A surface crowded with carboxylates poses an awkward problem for a binder. Acidic side chains are costly to strip of water, so a partner has to pair with them or work around them, while finding enough nonpolar surface and free backbone to hold on to. The target here, a DUF1292 domain-containing protein from Bacillales, presented such a surface, and the binder was a nanobody. All structures and binding outcomes described here came from computer prediction, with nothing measured.

The target sequence, possibly one domain of the protein: MNETYRETSGLTEAFGPDLILEDERGHEEHYRVVTEMEIDQQHYAVLRLHGDPDEEAFLFRVVPDGDGFIVEDVEDDDEWERAAEVYRQIVCRH

The starting nanobody: QVQLVESGGGLVQAGDSLTLSCAASGRTISDYIMGWFRQHPGKEREFVASIFWDGITTYYADSVKGRFTISRDDVKNMVYLQMNSLKPEDTAVYYCAAKSTSYRDDYYILKAYWGQGTQVTVSS

A model of the two together, with the target as the first chain:
């Protein structure tokens, strides 16, 4: 059964697959973009910490912001579960 | 605001090598992740290579691994892309990029600064 989604690459095209995300204390964390997808016109990205082969994937919402992007947590559980299910389908298909 | 100017593009034959340069001004590149992207005619811009501020950590698109090498010289404020074993499918406009991230409460703002591009044409 197919879920309605598109694989996309807008964040990777603009920034490459390697991102630096800095927490509020100035600690830098290095992520690699694993997958991008659009679900109901909302853009999501799945990232993993660079250099840790066992780390879990993190799901973020990606929103255009002028000539850049905002990357934010998906705090709503229903939204998160819907996006996570799409990601699992993408992984299964590949 | 950092400004980037690419140079070194041109017309070459398949199998040739070419070195692209990116001169940065306005800001030192020492705090940026630097990268190269390319845009084939009629297509979206795609990632080629990136190099972290440590000058050691690098990433490459699968299509260029083993053929292309990115490097940086933070003293001269320059970034380079050594392109070996060029193929016709490497024909594109190549862009230098500087990438920055900032954190605001519970979200991240990502910005990229781009050069104007340099044309590389590889004839078969």

Residues were numbered sequentially along each chain, without an antibody numbering scheme. Each mutant was made from the working design, the best found up to that point, and compared with it. Mutations always refer to the nanobody.

The first mutation was K99H, in CDR3. The starting nanobody could not be placed on the target with confidence, so the lysine had no contacts to assign. The result was a large predicted gain, and the mutant became the working design. In the complex that now emerged, H99 hydrogen-bonded to the backbone of target A14 and lay against F15. A compact ring with polar nitrogens can do both jobs at once, which may have helped to fix the loop beside this helical stretch.

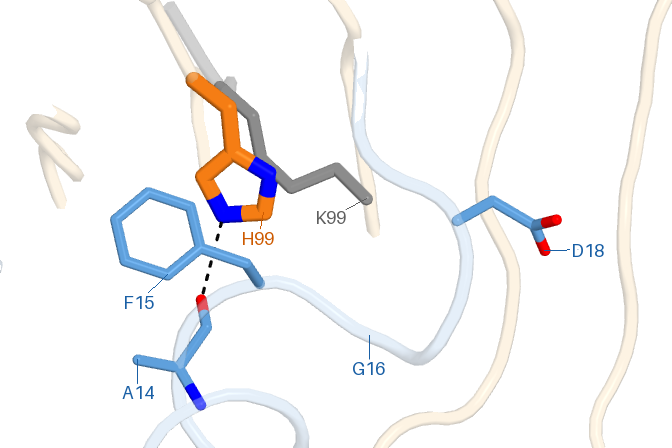
K99H beside target A14, F15, G16 and D18, with the old side chain gray, the new one orange and target residues blue, as in every close-up. Dashes in these pictures mark polar contacts in a single prediction; a bond that most other predictions lack is treated as absent in the text.

K111E reversed a charge in CDR3, where the lysine only grazed target F15. The mutant was superior by the score, and E111 was carried forward with H99. The glutamate made the same marginal contact, so the contacts did not explain the gain. Nor would simple charge matching have suggested adding an acid against so acidic a target.

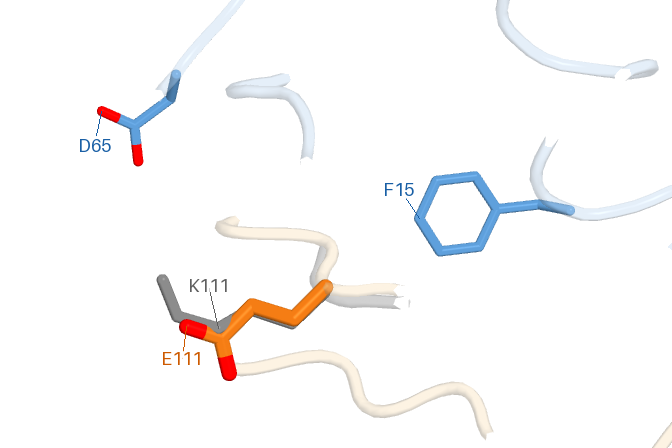
K111E with target F15 and D65.

In CDR3, T101 hydrogen-bonded to the backbone of target I20 and rested on L21; T101S removed its methyl group. Predicted binding was essentially unchanged, and threonine stayed. The serine bonded to the backbone of both I20 and E22, while binder L110 picked up the contact with L21. The retained hydroxyl and the redistributed packing probably made this an even exchange.

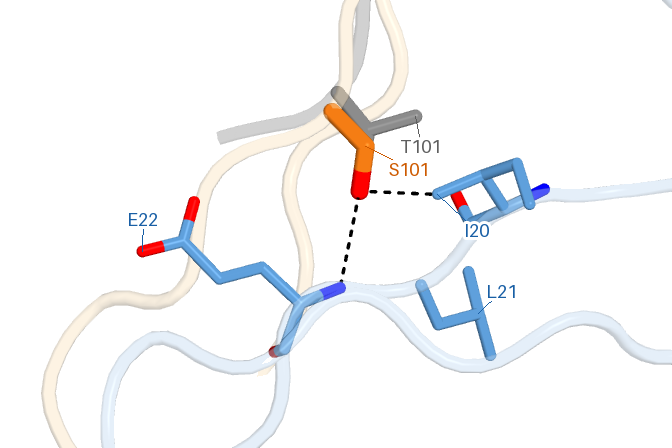
T101S with target I20, L21 and E22.

W53K put a flexible cation in place of a CDR2 tryptophan that lay against target I20 and E28. By the score the mutant was level with the working design, and it was set aside. K53 formed a salt bridge with E28 but gave up the ring's packing. Ion pairs at a protein surface often earn little, because water already solvates both partners well.

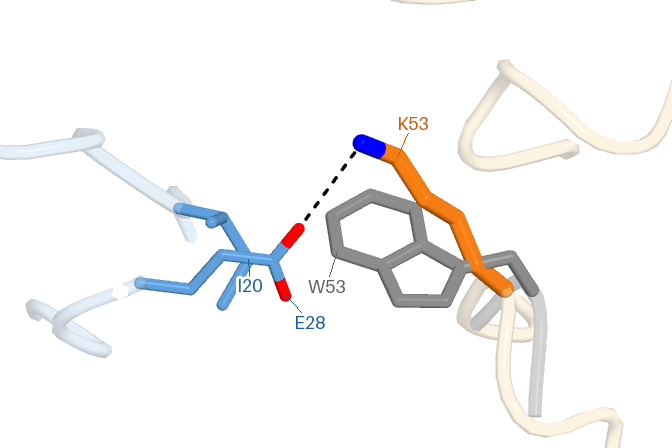
W53K with target I20 and E28.

W53F tried a smaller aromatic ring at the same contact with target I20 and E28. This too brought neither a predicted gain nor a loss, and tryptophan remained. The phenylalanine only brushed E28, which suggested that the larger ring's packing had been worth little.

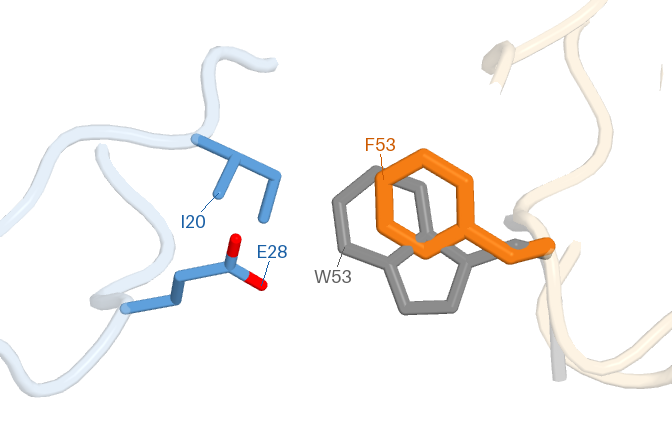
W53F with target I20 and E28.

H99W enlarged the ring that bonded to the backbone of target A14 and packed against F15. A large predicted loss followed, and the histidine was kept. Tryptophan still lay on F15, but its hydrogen bond went to the backbone of F15 instead of A14. Ring contact alone was evidently insufficient; the size of the side chain and the placement of its polar group probably mattered as well.

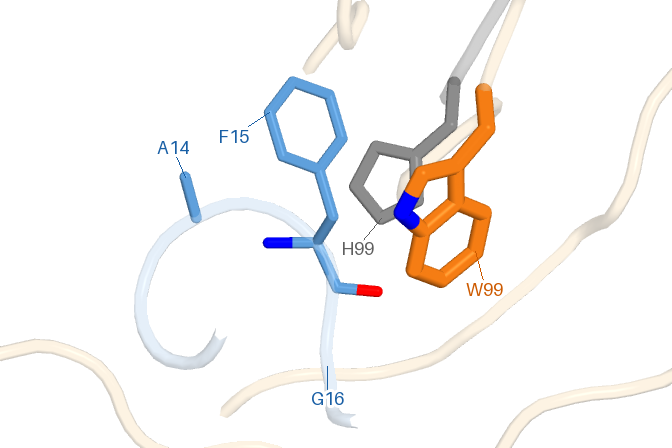
H99W with target A14, F15 and G16.

In CDR1, I33L shifted the branch point of a side chain that packed against target I20. The score did not separate the two designs, so isoleucine stayed. L33 made only glancing contact with target D18 and I20, while binder F52 gained packing against target H30. A close fit at position 33 did not appear essential.

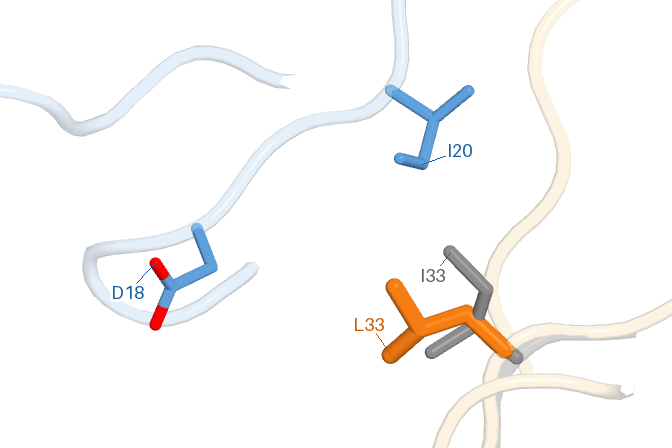
I33L with target D18 and I20.

W53R offered a guanidinium group in place of the indole lying on target I20 and E28. The prediction hardly moved, and the mutation was not adopted. Like lysine, arginine formed a salt bridge with E28, and again the pairing seemed to be worth no more than the packing it replaced.

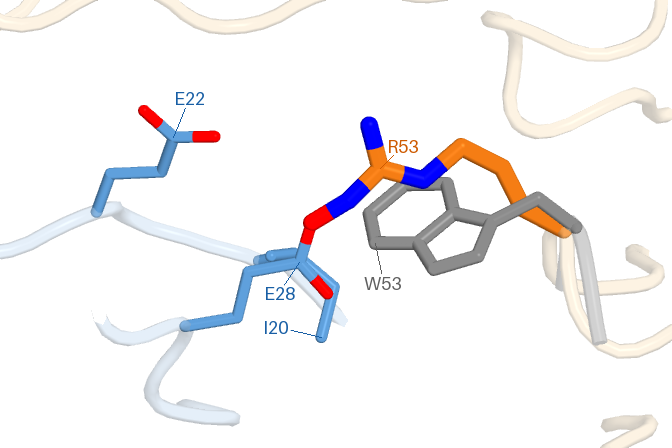
W53R with target I20, E22 and E28.

L110Y altered a CDR3 leucine that nestled against target F15, L19 and V71, with its main chain hydrogen-bonded to that of F69. The mutant was far inferior by the score and was discarded. No reliable binding geometry remained from which to read new contacts. Most likely the long, rigid, hydroxyl-tipped tyrosine could not be accommodated among the nonpolar side chains that had suited leucine.

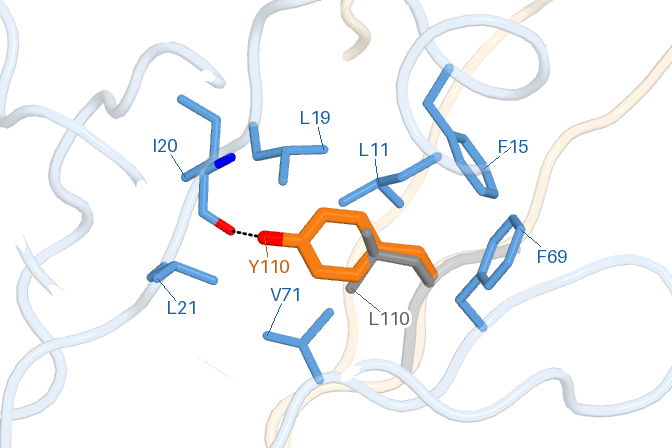
L110Y with target L11, F15, L19, I20, L21, F69 and V71.

H99L substituted a purely aliphatic side chain for the histidine touching target A14 and F15. The predicted loss was large, leaving H99 in place. Here too the model could not settle on a complex. Leucine has no side-chain group capable of hydrogen bonding, so its failure was consistent with a need for a well-placed polar contact in addition to packing.

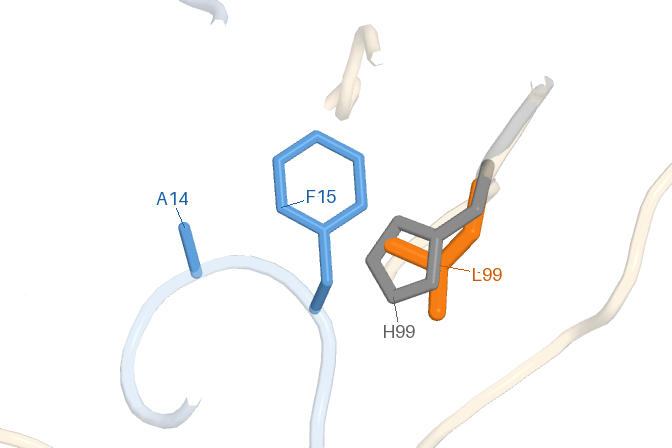
H99L with target A14 and F15.

W53E introduced an acid where the tryptophan met target I20 and E28. The mutant scored on a par with the working design, which was retained. E53 sat close to the like charge of E28 without apparent penalty. With aromatic, positive and negative replacements all tolerated, this position seemed to contribute little to predicted affinity.

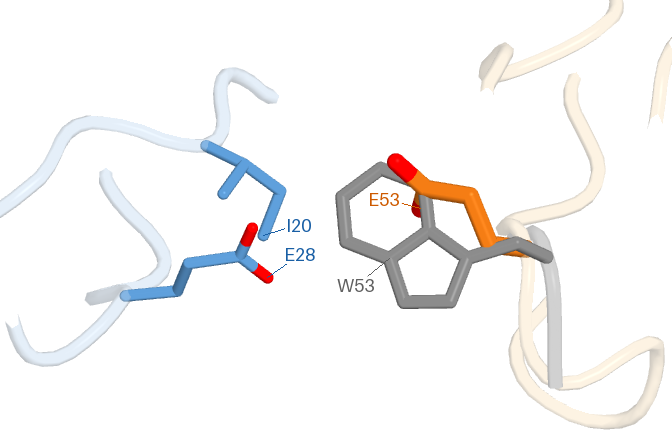
W53E with target I20 and E28.

H99K restored the original lysine, now alongside E111, in place of the ring that engaged target A14 and F15. It produced a large predicted loss and was rejected. Lysine packed on F15 and, like tryptophan, bonded to the F15 backbone instead of A14; binder Y103 also lost its contact with target E24. Of the four residues seen at position 99, only histidine made the A14 bond, a plausible reason for its advantage.

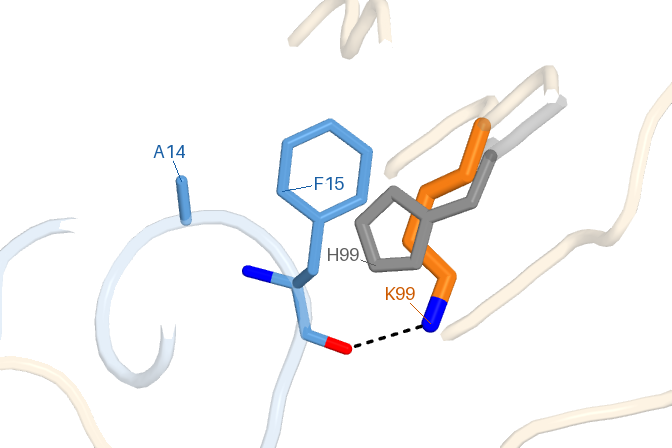
H99K with target A14 and F15.

L110A shortened the leucine that lay among target F15, L19 and V71 and paired its backbone with F69. By the score this mutant was much inferior, so leucine stayed. Alanine kept the backbone bond and the F15 contact but no longer reached L19 or V71. Elsewhere, binder F52 gained packing on target D18 and H30, and binder T101 on I20, while binder E44, W53 and Y59 lost contacts with target E13, E28 and H30, respectively. Taken with the tyrosine result, this suggested a hydrophobic recess that had to be filled but not overfilled.

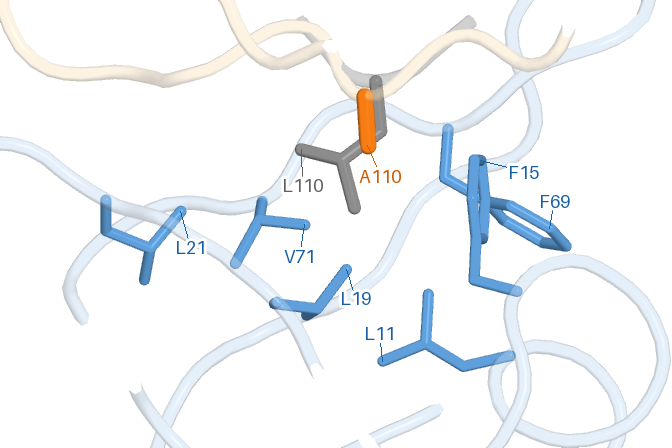
L110A with target L11, F15, L19, L21, F69 and V71.

Y103E replaced a CDR3 tyrosine resting on target D23 and E24. There was no appreciable predicted change, and the tyrosine was kept. The glutamate packed against target E22 despite their matching charges. Access to water may have softened the repulsion, and the ring's contacts appeared dispensable.

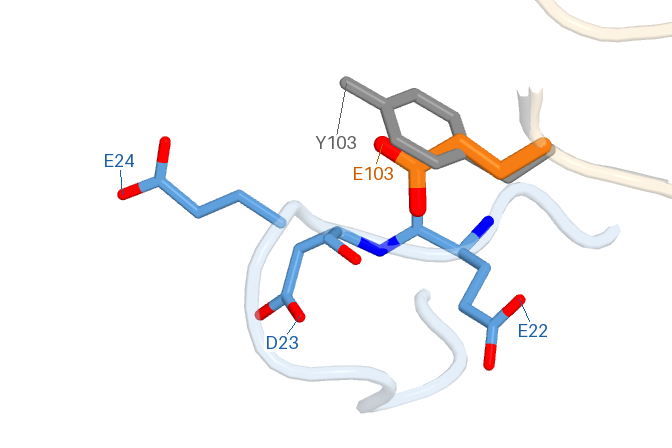
Y103E with target E22, D23 and E24.

I109F enlarged a CDR3 residue that made only faint contact with target D65, F69 and I70. The mutant was neither superior nor inferior by the score and was not taken further. The phenylalanine packed on I70, while binder E111 now lay near the like charge of target D65. These effects may have cancelled, or both may simply have been small.

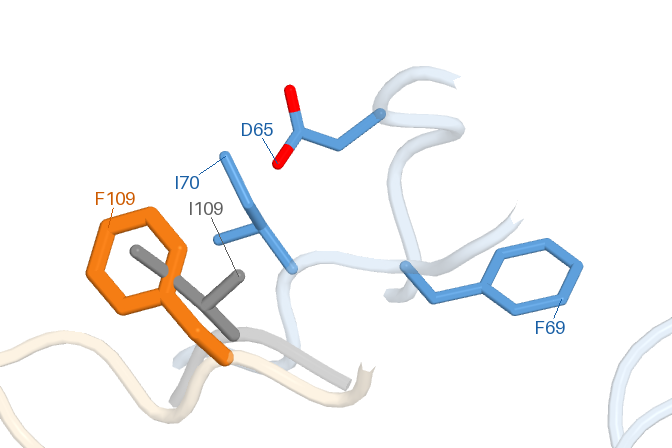
I109F with target D65, F69 and I70.

F52A removed a CDR2 ring that packed against target I20. It gave a clear predicted gain and joined H99 and E111 in the working design. The alanine scarcely reached I20, and binder T101 lost its hydrogen bond to the I20 backbone. Contacts alone did not account for the improvement; one possibility was that the bulky ring had hindered the seating of the surrounding loops.

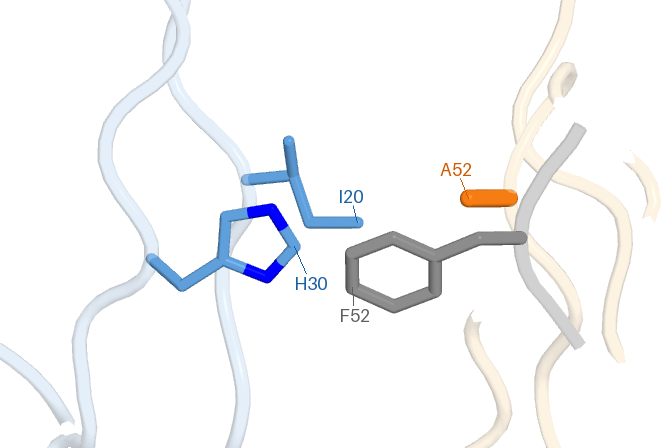
F52A with target I20 and H30.

In this new background, I33V trimmed one carbon from the CDR1 isoleucine lying on target I20. Predicted binding held steady, and isoleucine was retained. Valine still packed on I20, so, as with leucine, a modest change in aliphatic shape seemed to matter little.

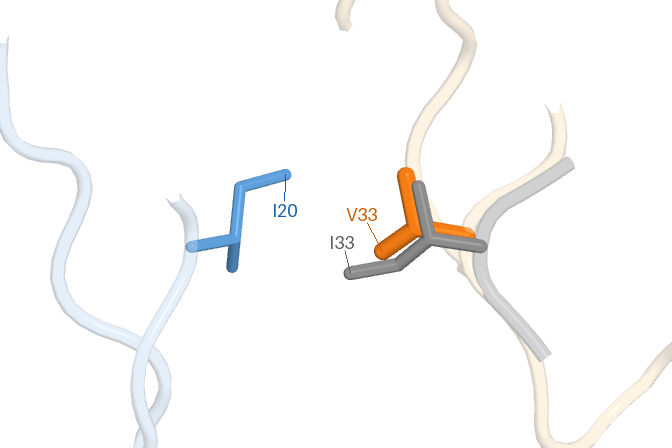
I33V with target I20.

The best design overall carried K99H, K111E and F52A. It was far superior to the starting nanobody by the score, and its interface was predicted with confidence.

Its sequence: QVQLVESGGGLVQAGDSLTLSCAASGRTISDYIMGWFRQHPGKEREFVASIAWDGITTYYADSVKGRFTISRDDVKNMVYLQMNSLKPEDTAVYYCAAHSTSYRDDYYILEAYWGQGTQVTVSS

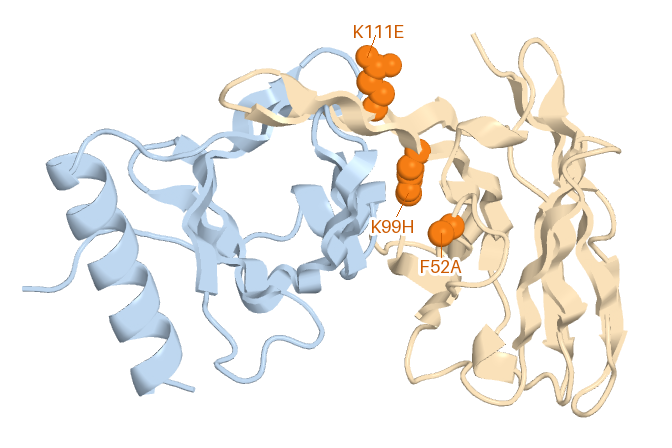
The final complex, with the target pale blue, the binder pale orange and the side chains that differ from the start shown as orange spheres.

In the modelled complex, this acidic target was held largely through nonpolar surface and backbone. Target A14 and F15 gathered binder H99, L110 and A112 from CDR3, along with framework F37 and W114. Binder Y108 and L110 made main-chain hydrogen bonds with target V71 and F69, and binder Y107 lay on I70 and E72. Binder F47 covered target G16 and P17, while Y59 packed on D18 and H50 and hydrogen-bonded to H30. Of these binder positions, only 99 and 110 were varied.

The predictions favored histidine at binder position 99, able to bond to the backbone of target A14 while lying on F15, and a leucine-sized nonpolar side chain at 110, reaching F15 and V71. They argued strongly against tryptophan, leucine or lysine at 99, and against tyrosine or alanine at 110. They also preferred alanine to phenylalanine at 52 and glutamate to lysine at 111, for reasons the contacts left open. Positions 33, 53, 101, 103 and 109 accepted every replacement tried, and salt bridges to target E28 brought no predicted gain. On this evidence, a precise fit around target F15 counted for more than answering the target's negative charge.